# Shaping a minibinder against a BlaI/MecI/CopY family regulator

The target is a BlaI/MecI/CopY family transcriptional regulator from Aestuariimicrobium.

Target sequence: MAVLGELEHQVMRVVWDAHEPVSVRTVYEALVTHRELAYTTVMTVMDRLAKKGVLTREQQGRAWLYVPAQTQAAMVADEIVSLLEESGDQGMRVIGEFVARLPPELVEHARLCLGVRPAEVAPVRRRPGGSAAGVRSRPLR

Starting binder: HNNSKKKKKKPMKIMIKKAIVPYGEEGEDDEELIREAERFAERYGLDPEIRRLLREAARRMAPEEFRMLLEDLRDMLNQ

Computed backbone of the complex, before any changes:
């Protein structure tokens, strides 16, 4: 339900990158340089995104202007959660696989968000220069 | 009349109806836009139901968006 198709995602990228309300025409012009598209296809997609609550819109004269209902980060997070919920009984295993694939900097950020104290002290400055950042450390599962 | 235009009747109706949906029933009449709709319908020999839908679109849609609808329809008719 929350997972967007390819064209819907391309539309949302344009809307998020605009940082201001956009018209269908603005989105169409951004997309048509890279793919063949009918204007009414873009119009229909944006109407559907508004009806799903992914965009909100306000009328200016006869034209609609659209803004995203959420930040990109919030919407991507919702899509991830939806995929986990669709995994049913496998959700716990999927979480484990997901965490195992995260780069170390994202793992550290997640630890801070969860309020888990870092297990590591400040980096030690010794002369093997490459090993200070390459090893993943994780709490026991 | 032209068999290819008859084949396009149902897709054209769907396209126009979908284009109108975002625009409620409010609108100021725009005589120029309605004339554009009538000229388009006459040029391509469109049936009365499609002509009515185009006039409806001309009353509801923003002018530039209506003109883009006409371009999409023209592309469909020229296939």

Every structure here is a prediction, and every outcome is computed from those modelled interfaces rather than measured.

## The turn after helix 3

What does R59D do to the starting design? The predicted effect is neutral, and the starting design remains the running best. Binder R59 hydrogen-bonds to target R62 through its backbone, while aspartate only grazes that arginine. Binder E28 and A58 also lose their backbone bonds to it, though E28 now rests against it. An acid placed near an arginine need not form a salt bridge.

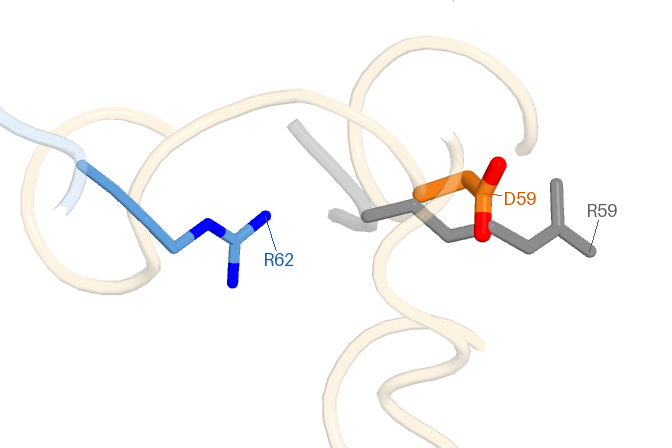
R59D beside target R62, with the old side chain in gray, the new one in orange and target residues in blue, as in all the close-ups. In every panel, a dashed line is a polar contact in that particular model; only those that persist from model to model count as bonds in the text.

How about trimming a loop side chain with M61A? The predicted effect is positive, and this mutant becomes the running best. Alanine gives up methionine's contact with target M43 but keeps the backbone bond to target R62. The binder shifts: its K18 reaches target M43 and forms a salt bridge with D47, albeit near the like-charged K51, while binder P22 and Y23 lose contacts around target W64. The smaller residue may allow a better overall seating.

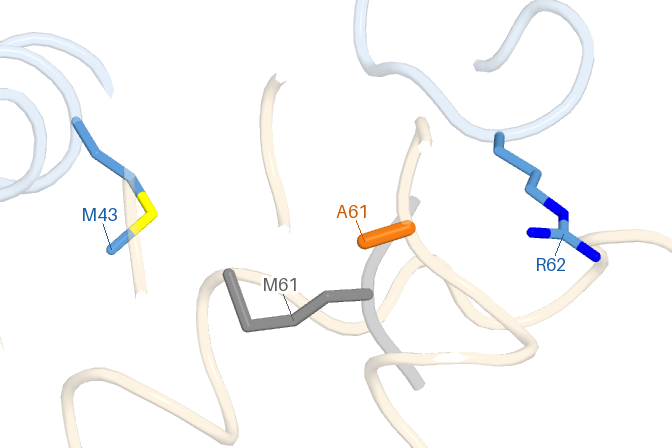
M61A with target M43 and R62.

Can the charge next door be reversed with R60D? The predicted effect is strongly negative, and the complex can no longer be modelled with confidence. Binder R60 only brushes target R62, so its contacts do not explain the loss.

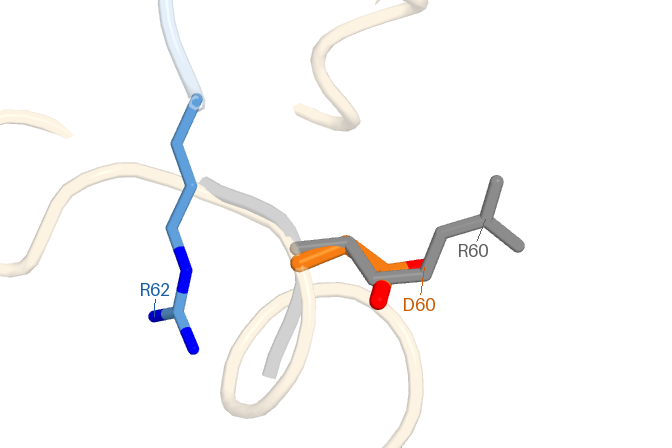
R60D, overlaid on the earlier pose, near target R62.

## Helix 4, helix 1 and the loops

What follows from turning an acid into its amide with D72N? The predicted effect is negative by a wide margin, leaving no reliable binding arrangement. Binder D72 lies against target A38, Y39 and T40, hydrogen-bonding to the backbone of Y39 and T40 and to the T40 side chain. A carboxylate is well suited to the exposed backbone NH groups at the start of a helix. Asparagine is similar in size but neutral, with a donor in place of one acceptor, which probably spoils this cap.

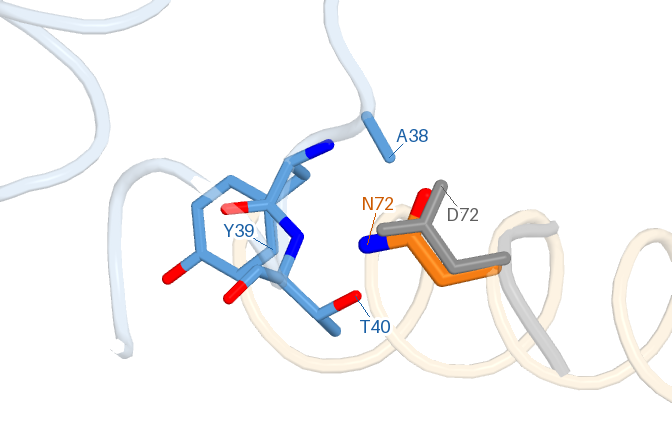
D72N, overlaid on the earlier pose, with target A38, Y39 and T40.

How does the binder take K18Q? Here the predicted effect is neutral, and the lysine stays. Glutamine keeps the contact with target M43 and exchanges the D47 salt bridge for a hydrogen bond to target T44. It also removes the positive charge near target K51, so gains and losses may cancel.

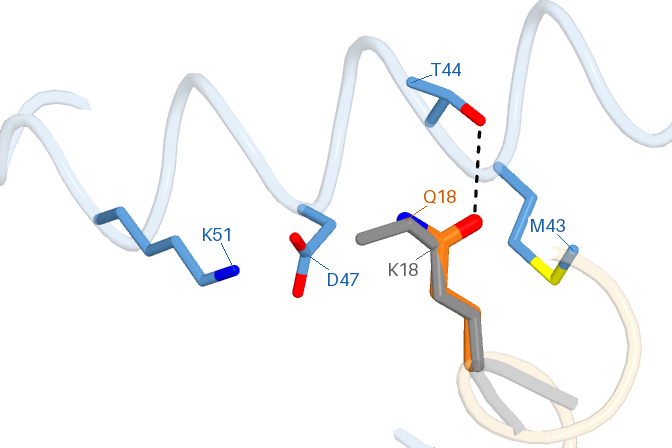
K18Q among target M43, T44, D47 and K51.

What if a loop acid becomes aromatic, as in D30F? The predicted effect is sharply negative, and the binder's placement becomes uncertain. Binder D30 forms a salt bridge with target R62. Phenylalanine cannot, and its greasy ring may also sit poorly in this acidic loop.

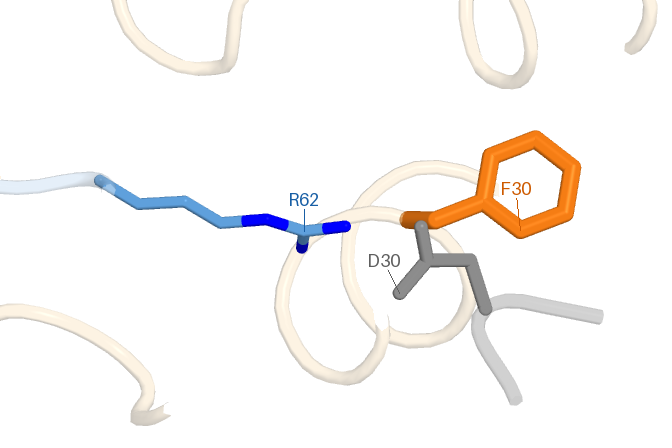
D30F, overlaid on the earlier pose, beside target R62.

Does swapping one hydrophobic residue for another, M68L, matter? It does: the predicted effect is positive, and leucine joins A61 in the running best. Both side chains nestle against target R25, Y28 and Y39, but in the mutant binder E65 gains a hydrogen bond to the backbone of target R25. The shorter, less flexible leucine may settle helix 4 more snugly.

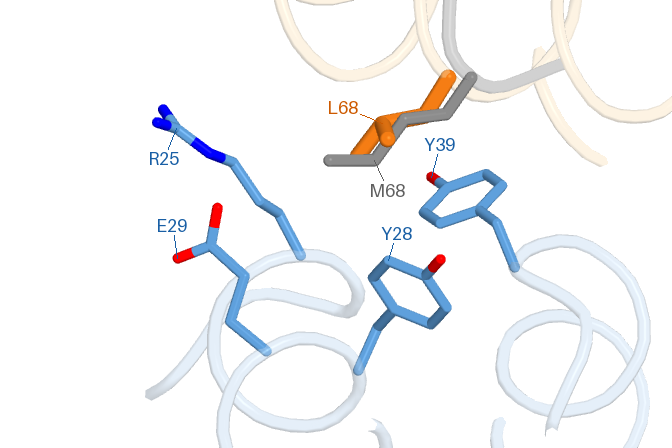
M68L with target R25, Y28, E29 and Y39.

What comes of stiffening the turn with A62P? The predicted effect is negative. In the running best, binder A62 shares a backbone-to-backbone hydrogen bond with target R62. Proline, which has no backbone NH, instead leans on target R62 and A63, and binder L68 loses touch with target R25. The missing bond is a plausible cause.

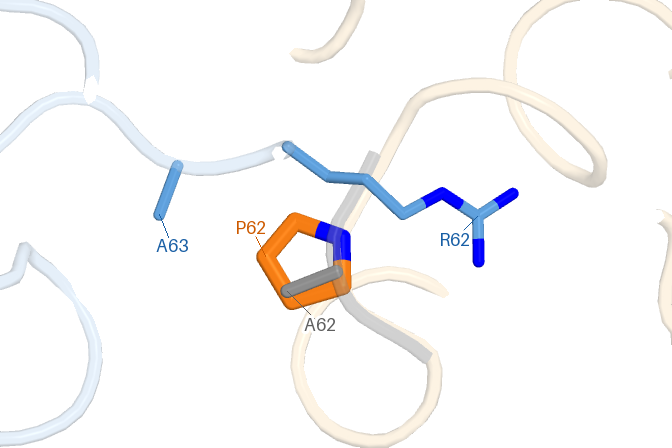
A62P beside target R62 and A63.

How does an uncharged residue fare at binder position 60, with R60Q? Its predicted effect is strongly negative, with no dependable model of the complex. Since glutamine suffers as aspartate does, an added negative charge cannot be the whole story. The arginine hardly meets target R62, so it may instead support the binder's own structure.

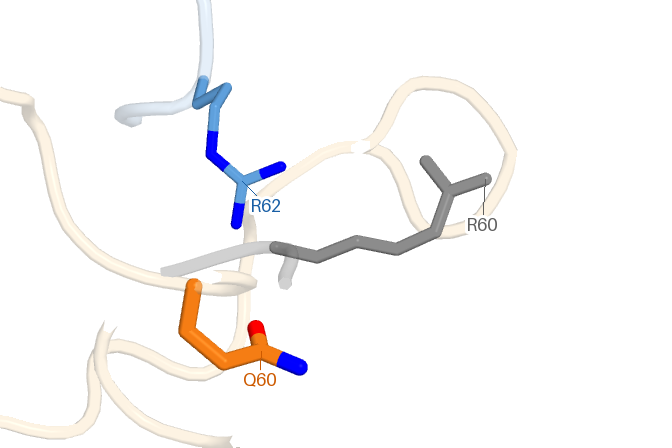
R60Q near target R62.

And what of the isomer swap L69I? The predicted effect is heavily negative, and the docking becomes unreliable. Binder L69 only skims target Y39 and T40, which offers little explanation. Isoleucine branches closer to the backbone and might disturb helix 4 or its fit within the binder.

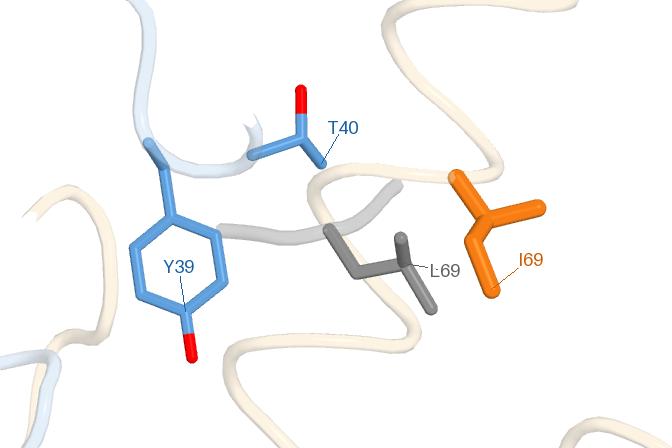
L69I, overlaid on the earlier pose, near target Y39 and T40.

## Around the target's hairpin

What happens when V21E puts a charge on helix 1? A large negative effect is predicted. Binder V21 sits against target Q59, R62, A63 and W64, on a hairpin of two strands and their connecting turn. Glutamate leaves those contacts and ends up near the like-charged target D47. Binder Y23 reaches target W64, but the salt bridge from binder D30 to target R62 disappears. Lost nonpolar contact and repulsion probably both contribute.

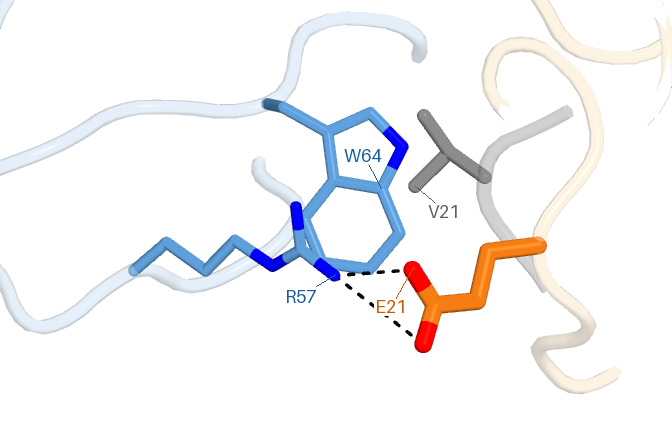
V21E with target R57 and W64, the old binder overlaid on the new pose.

What does shortening a helix 2 residue with L33V bring? The predicted effect is again strongly negative, with no trustworthy placement. Binder L33 has only a glancing contact with target R62, so the interface gives no clear reason. Valine is smaller and less comfortable in a helix, which could unsettle the fold.

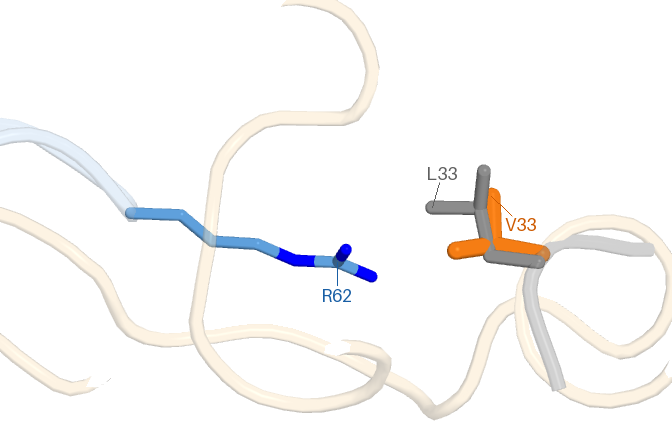
L33V, overlaid on the earlier pose, near target R62.

## Helix 4 at target Y39 and R25

Can arginine stand in for aspartate, in D72R? The predicted effect is severely negative, and no convincing complex emerges. A long, positive hydrogen-bond donor is a poor match for the target backbone at Y39 and T40. Together with D72N, this suggests that the site wants a compact, negatively charged acceptor.

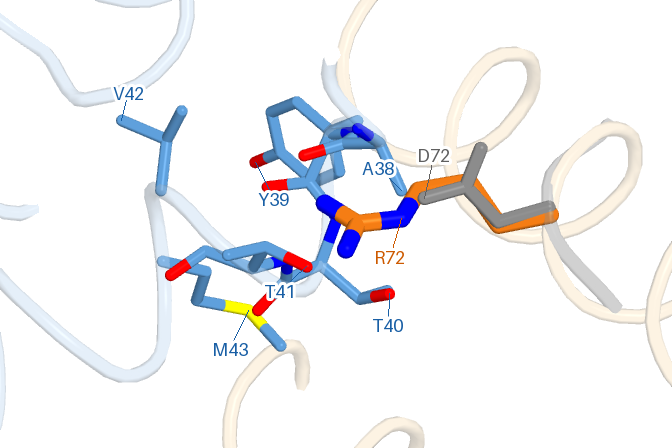
D72R, overlaid on the earlier pose, with target A38 through M43.

What about E64I at the start of this helix? For this replacement too, the predicted effect is strongly negative and the binding arrangement uncertain. Binder E64 rests against target R25, its salt-bridge partner in the starting design. Isoleucine offers that arginine no opposite charge, which may account for the loss.

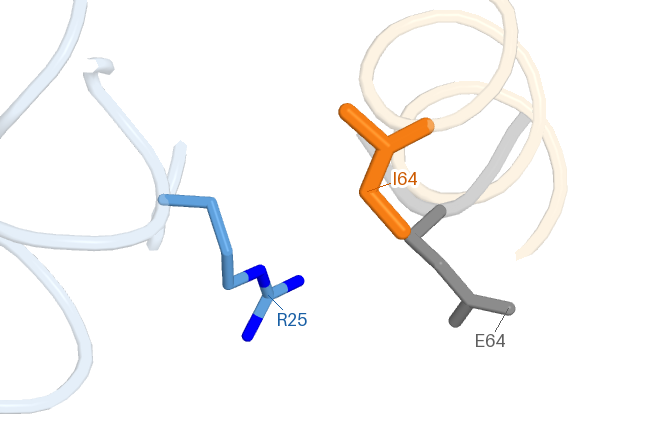
E64I beside target R25.

## The surface around target M43

How does a large ring fare on helix 1, with P22F? The predicted effect is positive, making this mutant the running best. Binder P22 touches only target W64. Phenylalanine reaches target V24, M43, D47, W64 and Y66, and its backbone hydrogen-bonds to W64. Binder A19 now meets target M43, while binder Y23 bonds to target Y39 and binder E28 to target R62. Binder K18 leaves the D47 and K51 pair, and binder V21 leaves target Q59. Filling a largely hydrophobic patch seems to outweigh the lost salt bridge.

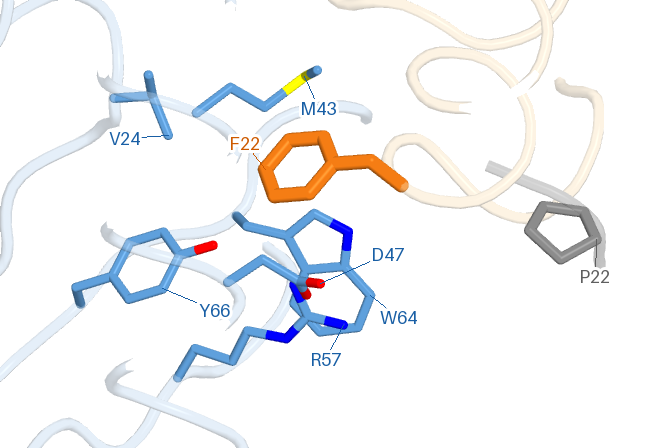
P22F with target V24, M43, D47, R57, W64 and Y66, the old binder overlaid on the new pose.

What does A61E do in this setting? The predicted effect is strongly negative, although the backbone bond to target R62 survives. Binder A62 loses contact with target R62 and A63, and binder E65 loses its bond to the backbone of target V24, while binder Y23 picks up target W64. Alanine outperforms both methionine and glutamate, suggesting that this turn prefers a small side chain.

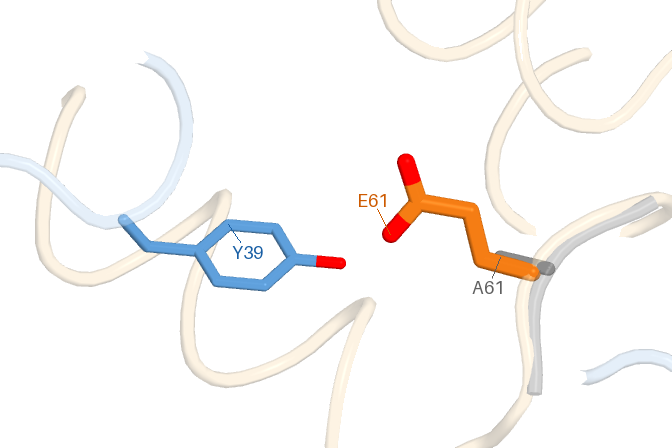
A61E near target Y39.

How does A62P behave with F22 in place? This time the predicted effect is neutral, and alanine is retained. Both residues lie against target R62 and A63, though the mutant loses the contact of binder F22 with target Y66 and the bond from binder E65 to target V24. Alanine no longer makes its backbone bond to target R62 here, so proline may have less to take away.

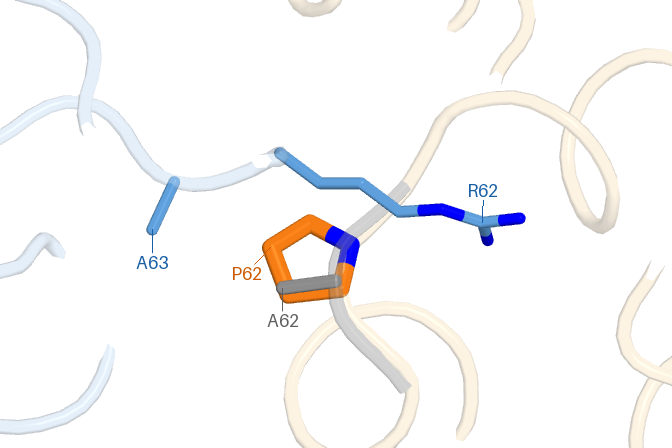
A62P in the F22 design, with target R62 and A63.

Does branching matter on helix 1, with M15I? The predicted effect is neutral, so the running best is unchanged. Methionine and isoleucine both touch target T40, and either seems adequate for this modest contact.

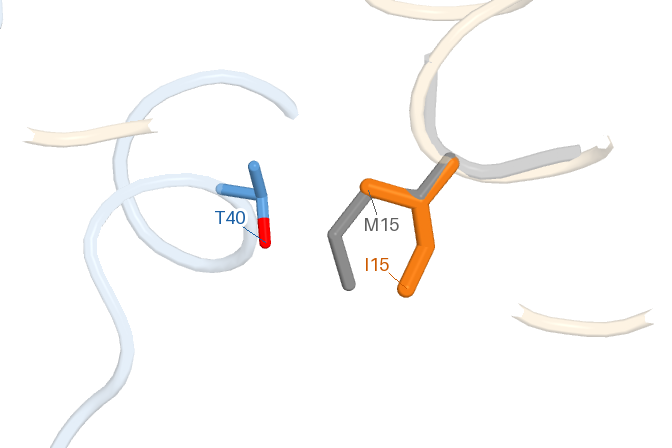
M15I beside target T40.

## What this target favors

The best design carries P22F+M61A+M68L. Its predicted binding is far better than that of the starting design, and its interface is modelled with confidence.

Final binder: HNNSKKKKKKPMKIMIKKAIVFYGEEGEDDEELIREAERFAERYGLDPEIRRLLREAARRAAPEEFRLLLEDLRDMLNQ

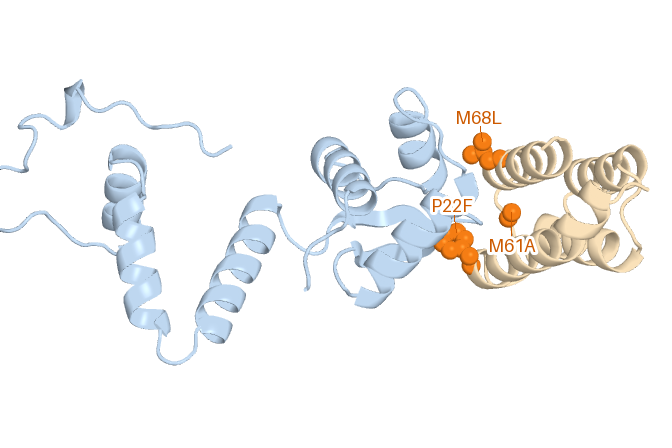
The final complex, with the target pale blue, the binder pale orange and side chains that differ from the start as orange spheres.

The predictions favor an aromatic ring at binder position 22, filling the patch around target V24, M43, W64 and Y66, with nonpolar V21 beside it. On helix 4, they favor D72 capping the target helix at Y39 and T40, and leucine at 68 against target R25, Y28 and Y39. Binder E64 lies against target R25, while binder E65 bonds to target Y39 and the backbone of V24 and R25. Target R62 is held largely by the binder's backbone at 28, 58, 59 and 61, with a small side chain preferred at 61.

Binder positions 15, 18 and 59 tolerate the replacements tried, while proline at 62 is neutral at best. The predictions argue against glutamate at 21 or 61, against hydrophobic replacements for D30 or E64, and against giving up the carboxylate at 72. They also favor keeping binder L33, R60 and L69, where replacements are costly despite scant contact with the target.